# Minibinder designs against a Paracoccaceae cyclic nucleotide-binding domain protein

The target is a cyclic nucleotide-binding domain-containing protein from Paracoccaceae.

Target sequence: MLLTDEVNLLSRVQLFSGIKGSKLKLLAFASDRVSFAPGQFMYRQGDTSDCAYVILSGVAEMMADTEDGPKTFEEKSTQDVVGEGAILSERPRQYSVRAKTPLETLRIQRSFFQQLLACCPHTMAQIVRALSDRDVKMADLVHVSH

Starting binder sequence: SEDEEEDEDEDEFDERIKRLLKFLLRMIPRAENDENKRRLDRLLQRLIRIGDNHDGEEDEDKAKRRVIKVIEDALDIVPDDSYFTEELREILNI

Here is the predicted structure of the unmutated complex.
Amino acid sequence: MLLTDEVNLLSRVQLFSGIKGSKLKLLAFASDRVSFAPGQFMYRQGDTSDCAYVILSGVAEMMADTEDGPKTFEEKSTQDVVGEGAILSERPRQYSVRAKTPLETLRIQRSFFQQLLACCPHTMAQIVRALSDRDVKMADLVHVSH
Amino acid sequence: SEDEEEDEDEDEFDERIKRLLKFLLRMIPRAENDENKRRLDRLLQRLIRIGDNHDGEEDEDKAKRRVIKVIEDALDIVPDDSYFTEELREILNI
Repeated sequence: MLLTDEVNLLSRVQLFSGIKGSKLKLLAFASDRVSFAPGQFMYRQGDTSDCAYVILSGVAEMMADTEDGPKTFEEKSTQDVVGEGAILSERPRQYSVRAKTPLETLRIQRSFFQQLLACCPHTMAQIVRALSDRDVKMADLVHVSH
Repeated sequence: SEDEEEDEDEDEFDERIKRLLKFLLRMIPRAENDENKRRLDRLLQRLIRIGDNHDGEEDEDKAKRRVIKVIEDALDIVPDDSYFTEELREILNI
């Protein structure tokens, strides 16, 4: 994938709305291309958190541990971000993410994410909303047994 | 379309910035002490500003000189390890 294609995809990511093209280019430069095979975990609940991923292509499943074993509560695909909580803290991963299909991603380290995005209130607010929304979905999954 | 020579110069500039960004991100957690970590962080911030301004309307030769200065300053900070200093020199020679 060409740099121009990566920057164009990043410009369409809702979490990055309001970030200049020049900064999106730097974000692409600082990122790593990482592929996952179907069934492969990008990370598991409880793992150390040090990066976020932007999905370039494919489908990933977000999964939480329940009394009945791991259960999918959300799917993510092209232009979605997973693991964005890494921007905010070093807390362990709150959920697992597994490739459902062949998955191509851009991996972005926390330190760069924080430096580039820390002064962008819109992006930070969207990350907070995304994390809050996931907490509600996970809570609903846990309460299903009631 | 644009002149091929200009396109090649921009590609080399971008490649140098990309490799230098990745180098700094690798080195910051490896800093020998907190002072050197802060120095590397400031270099990263300088590089971000150069890359951000270059797309704006920055003089290309001026931007190139600024990137070279970041590399030179990084050579003064990194551990005396022939691998790391060689990588910085490779980036300088792009």

The structures and binding changes given here are computed by a model; none of them has been measured.

Design 1. Once Lys22Glu and Leu44Ala are made together in the starting design, the binder is predicted to grip the target far more loosely than its parent does. Lys22 sits on the binder's first helix, where it hydrogen-bonds to the backbone of the target's Ser31 and forms a salt bridge with the target's Asp32. Leu44, on the second helix, rests against the target's Gln115. With both replaced, the model finds no dependable placement for the binder, so there are no new contacts to compare. Glu22 would bring a negative charge towards Asp32, which probably hurts, but the pair cannot be separated here. The starting design remains the parent.

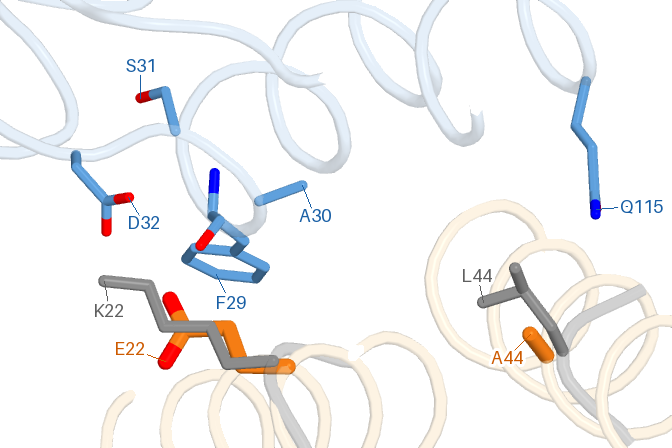
Close-up of Lys22Glu and Leu44Ala, with the old side chains in gray, the new ones in orange and the target's residues, including Ser31, Asp32 and Gln115, in blue. Dashes in these pictures mark polar contacts in a single prediction; the description keeps to bonds found in a majority of the models.

Design 2. The predicted effect of Leu25Thr on binding is positive. Residue 25 is on the binder's first helix. As leucine it touches the target's Phe112; as threonine it touches Phe112 and also the target's Gln109 and Ser111. Nearby, binder Leu21 now reaches the target's Leu26 and Phe112, and binder Ile28 meets Ser111. A likely reason is that threonine, small and partly polar, suits a patch that mixes an aromatic ring with polar side chains. Leu25Thr is carried forward, and this design becomes the parent.

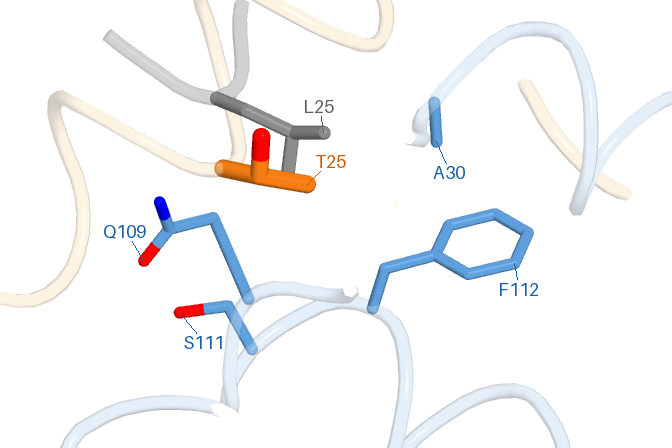
Close-up of Leu25Thr beside the target's Ala30, Gln109, Ser111 and Phe112.

Design 3. Assuming the binder acquires Asp14Glu, the complex with the target is predicted to be less stable. Asp14, on the first helix, forms a salt bridge with the target's Lys25 and lies against the target's Phe29. Glu14 keeps both contacts and the same negative charge, so the contacts do not explain the loss. The extra length of glutamate may fit less well, but that is only a guess. The parent keeps Asp14.

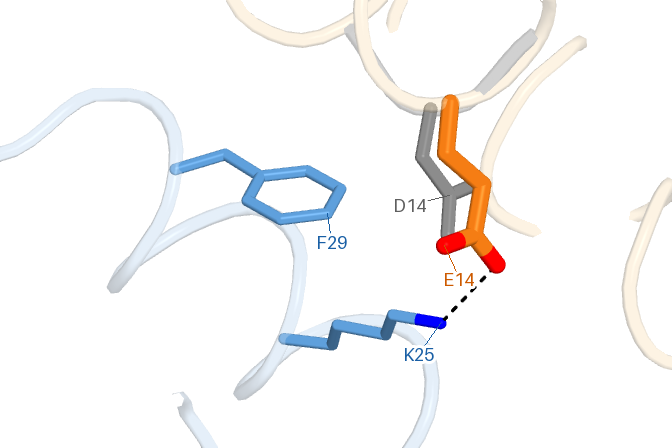
Close-up of Asp14Glu beside the target's Lys25 and Phe29.

Design 4. Once the variant with Glu6Arg and Lys18His is considered, binding to the target is expected to decrease greatly relative to the parent. Glu6 lies in the loop before the first helix and has no lasting contact with the target. Lys18, on the first helix, lies along the target's Phe29. The model gives no trustworthy pose for the double variant, so what the new side chains do is unknown. The result alone does not say which replacement is responsible. Neither is kept.

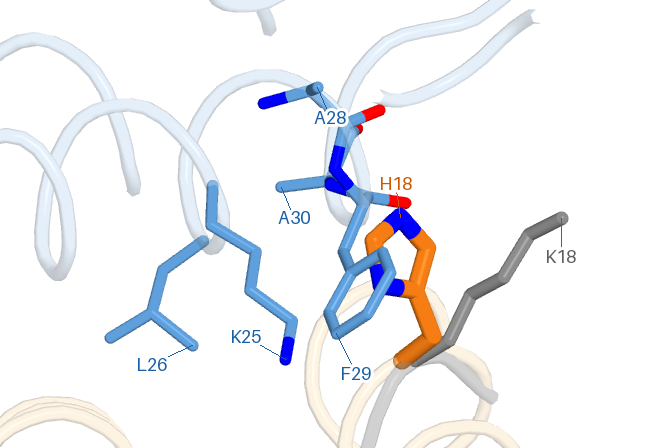
Close-up of Lys18His, one of the two replacements, beside target residues including Lys25, Leu26 and Phe29.

Design 5. Here is the call for Lys18His on its own: predicted binding is sharply down. The parent again has Lys18 against the target's Phe29, and again the model cannot place the variant reliably. This single replacement is therefore enough to bring a large predicted loss, although Glu6Arg remains untested alone. Histidine is shorter than lysine and usually carries less positive charge, so it probably cannot replace lysine's long chain beside Phe29. Lys18 stays in the parent.

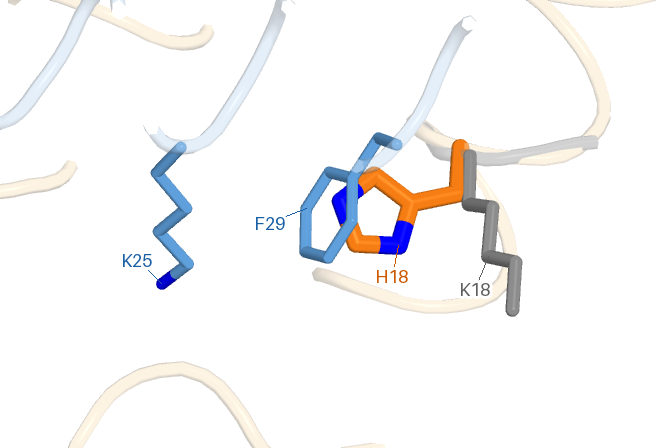
Close-up of Lys18His beside the target's Lys25 and Phe29.

Design 6. For the binder carrying Glu10Leu, association with the target is predicted to be favored over the parent. Residue 10 is in the loop leading into the first helix. In the parent, Glu10 has only a marginal contact with the target's Lys25, whereas Leu10 lies against the target's Phe29. Binder Ile17 also gains contact with Phe29, and binder Glu8 now touches the target's Leu2 and hydrogen-bonds to the backbone of the target's Leu3. The gain plausibly comes from setting a nonpolar side chain against an aromatic one. Glu10Leu joins Leu25Thr in the new parent.

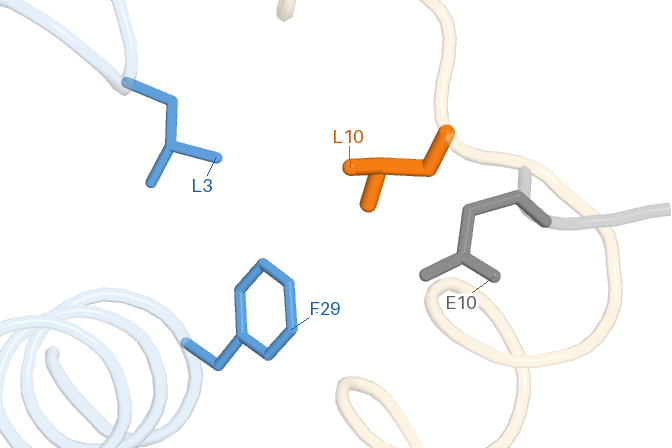
Close-up of Glu10Leu beside the target's Leu3 and Phe29.

Design 7. Once Glu5Tyr is made, the binder is predicted to grip the target about as tightly as the parent does. Residue 5 is in the binder's leading loop and has no steady contact with the target as either glutamate or tyrosine. Binder Glu8 loses its touch on the target's Leu2, with no clear predicted cost. A side chain that does not meet the target would be expected to matter little. The replacement is not carried forward.

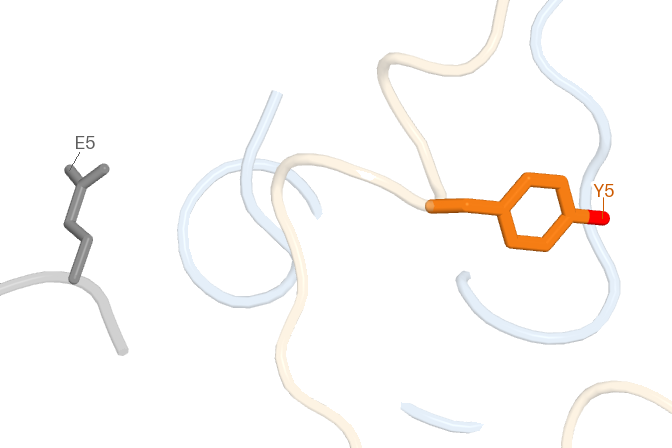
Close-up of Glu5Tyr, with no target residue near enough to be drawn.

Design 8. The predicted effect of Lys22Ile on binding is strongly negative. In the parent, Lys22 touches the target's Ala30, hydrogen-bonds to the backbone of Ser31 and pairs with the negative charge of Asp32. The variant yields no reliable pose. Isoleucine has neither the charge nor the hydrogen-bonding group needed for the two polar contacts, which is the probable reason for the loss. Glutamate, tried here in Design 1 alongside another replacement, has the wrong charge for Asp32. Lys22 is retained.

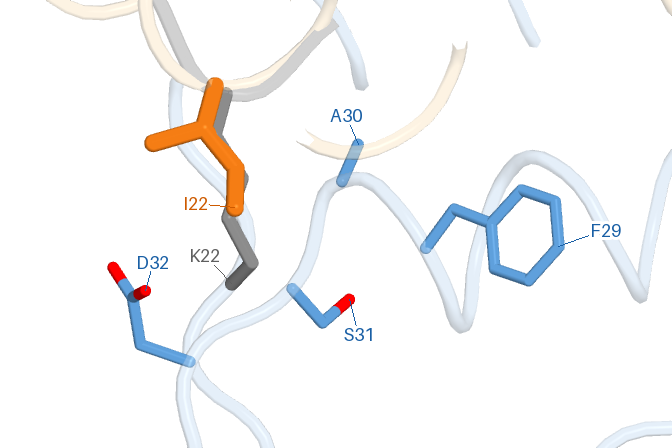
Close-up of Lys22Ile beside the target's Phe29, Ala30, Ser31 and Asp32.

Design 9. Assuming the binder acquires Thr25Val and Ile48Thr, the complex with the target is predicted to be much less stable. Thr25 touches the target's Gln109 and Phe112, and its backbone hydrogen-bonds to Ser111. Ile48, on the second helix, rests on the target's Phe112 and Gln115. The model settles on no convincing pose for the variant. Valine removes a polar group and threonine adds one where a nonpolar side chain meets Phe112; either change could contribute, and the pair does not show which matters. Both positions stay as they are in the parent.

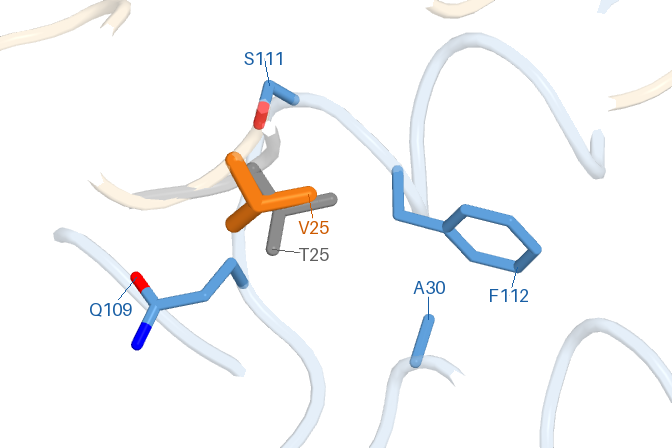
Close-up of Thr25Val, one of the two replacements, beside the target's Ala30, Gln109, Ser111 and Phe112.

Design 10. Once the variant with Ile17Leu and Val78Ala is considered, binding to the target is expected to increase relative to the parent. Ile17, on the first helix, touches the target's Phe29; Leu17 touches both Phe29 and the target's Leu26. Binder Lys22 gains contact with Phe29, while binder Leu21 gives up Phe112. Residue 78 lies in a loop away from the target and makes no steady contact before or after. The wider nonpolar contact of Leu17 may help, but the two replacements were not tested apart. Both are carried forward in the new parent.

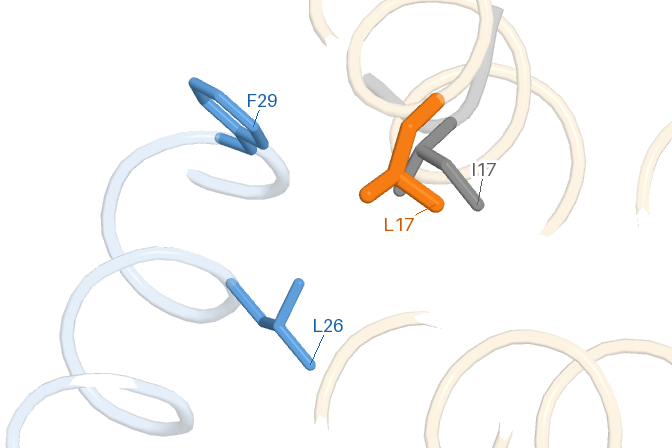
Close-up of Ile17Leu beside the target's Leu26 and Phe29.

Design 11. Here is the call for Ser1Glu: predicted binding is flat. Ser1, at the very start of the binder, only grazes the target's Ser35, and Glu1 has no steady contact with the target at all. Giving up so slight a contact would be expected to cost little. The parent keeps Ser1.

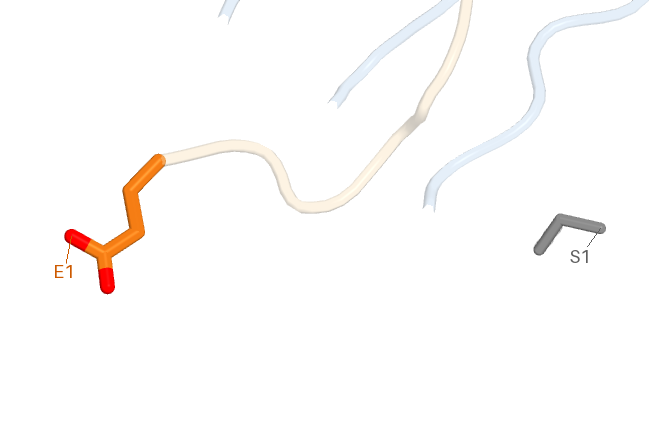
Close-up of Ser1Glu, with no target residue near enough to be drawn.

Design 12. For the binder carrying Glu8Pro and Asp52Phe, association with the target is predicted to be strongly disfavored relative to the parent. Glu8 hydrogen-bonds to the backbone of the target's Leu3 and touches that residue, while Pro8 makes no steady contact. On the second helix, Asp52 hydrogen-bonds to the target's Ser22 and forms a salt bridge with Lys23. Phe52 instead lies against Lys23, Leu26, Leu116, Cys120 and Thr123. The whole pose shifts, and binder Lys22 loses Phe29 and Ala30. The new nonpolar contacts evidently do not make up for what is lost, but blame cannot be divided between the two replacements. Neither is kept.

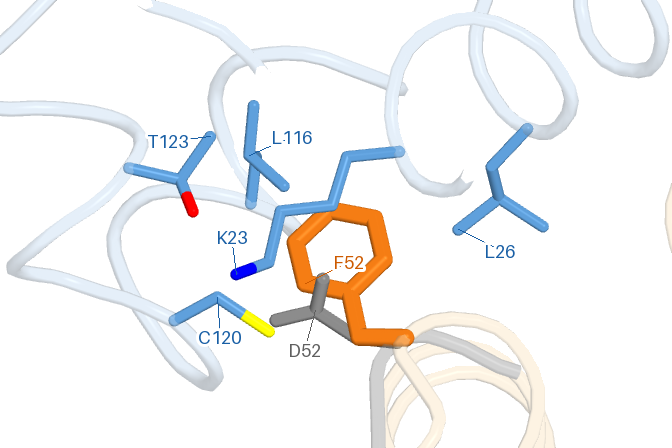
Close-up of Asp52Phe, one of the two replacements, beside the target's Lys23, Leu26, Leu116, Cys120 and Thr123.

Design 13. Once Leu44Lys is made, the binder is predicted to grip the target far more loosely than the parent does. Leu44 now touches the target's Ser111, Phe112 and Gln115. No firm pose emerges for the variant. Lysine puts a positive charge where a nonpolar side chain had been resting, which is probably unfavorable. Leu44 remains.

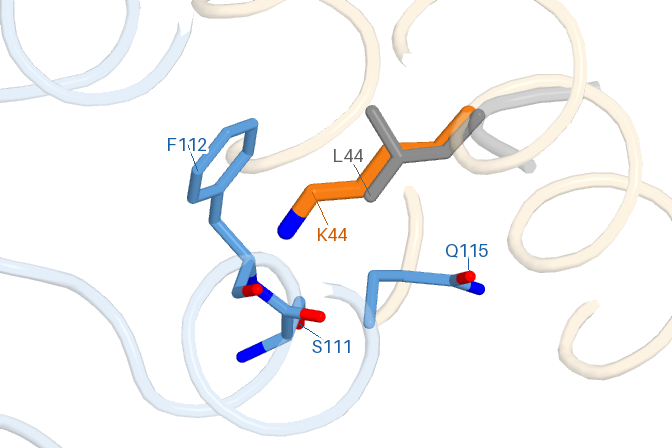
Close-up of Leu44Lys beside the target's Ser111, Phe112 and Gln115.

Design 14. The predicted effect of Asp41Phe on binding is negative. Asp41, on the second helix, hydrogen-bonds to the target's Gln115 through both its backbone and its side chain. Phe41 keeps the backbone bond but exchanges the side-chain bond for simple contact with Gln115. Losing a polar partner for a polar residue is the likely cost. Asp41 stays.

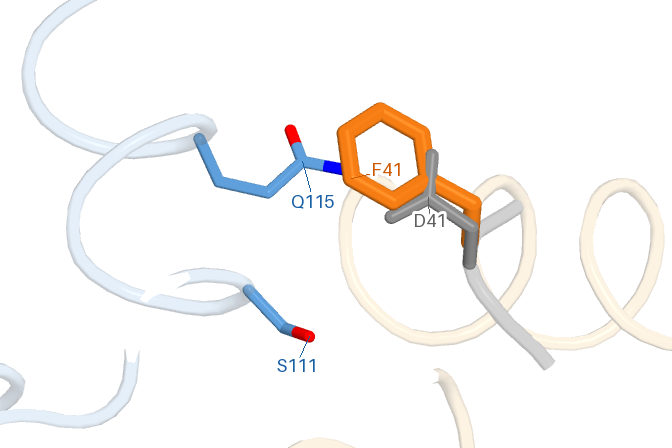
Close-up of Asp41Phe beside the target's Ser111 and Gln115.

Design 15. Assuming the binder acquires Ser1Ala, the complex with the target is predicted to be about as stable as before. The faint contact of Ser1 with the target's Ser35 gives way to a hydrogen bond between the backbones of Ala1 and Ser35. That bond brings no clear predicted gain, and the contacts do not show why. Ser1 is left in place.

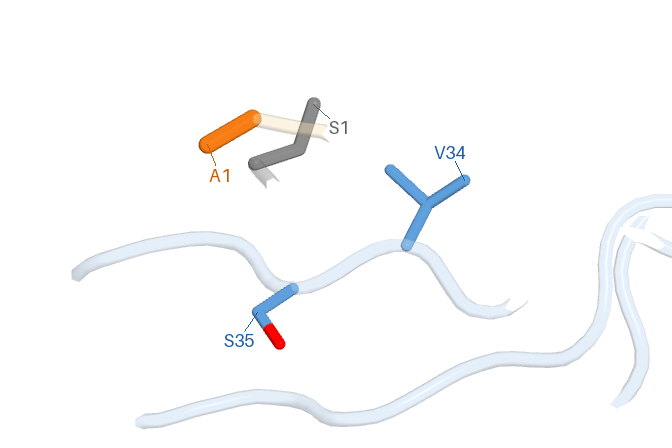
Close-up of Ser1Ala beside the target's Val34 and Ser35.

Design 16. Once the Leu44Ile variant is considered, binding to the target is expected to decrease greatly relative to the parent. Leu44 touches Ser111, Phe112 and Gln115, and the model again offers no dependable pose for its replacement. Isoleucine is as large and nonpolar as leucine but differently branched, so side-chain shape may matter here as well as polarity. The parent is unchanged.

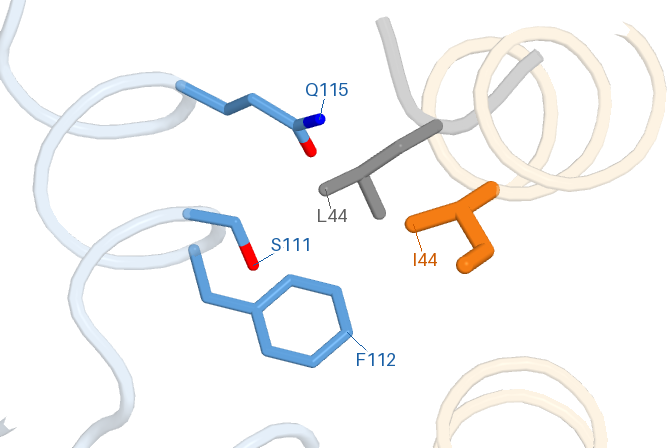
Close-up of Leu44Ile beside the target's Ser111, Phe112 and Gln115.

The best design overall is Design 10, which carries Glu10Leu, Ile17Leu, Leu25Thr and Val78Ala. It is predicted to bind far better than the starting design.

Final binder sequence: SEDEEEDEDLDEFDERLKRLLKFLTRMIPRAENDENKRRLDRLLQRLIRIGDNHDGEEDEDKAKRRVIKVIEDALDIAPDDSYFTEELREILNI

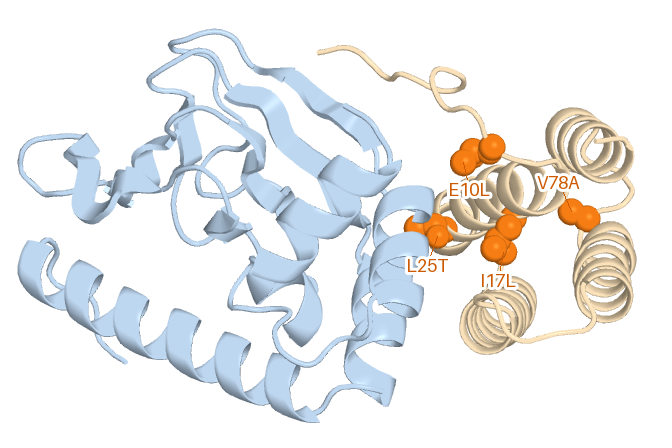
The whole final complex, with the target in pale blue, the binder in pale orange and the side chains that differ from the start as orange spheres.

## What this target wants from a binder

The predictions favor a first helix that covers the target's Phe29 with nonpolar side chains. Leucine at binder position 10 is supported by its own test; leucine at 17 is promising, though it was tested only together with Val78Ala. Lysine is preferred to histidine at 18. At 22, lysine suits Ser31 and Asp32, and a side chain without positive charge is best avoided. Aspartate at 14, facing Lys25, is preferred to glutamate for reasons the contacts leave open.

Near Gln109, Ser111 and Phe112, threonine at 25 is favored over leucine. On the second helix, leucine at 44 looks hard to replace: lysine and isoleucine each bring a large predicted loss, and alanine fails in a pair. Aspartate at 41 is favored over phenylalanine beside Gln115. Keeping Glu8, Ile48 and Asp52 is the cautious choice, since they were changed only in losing pairs. Positions 1 and 5, at the binder's edge, appear tolerant and offer little to gain from the replacements tried.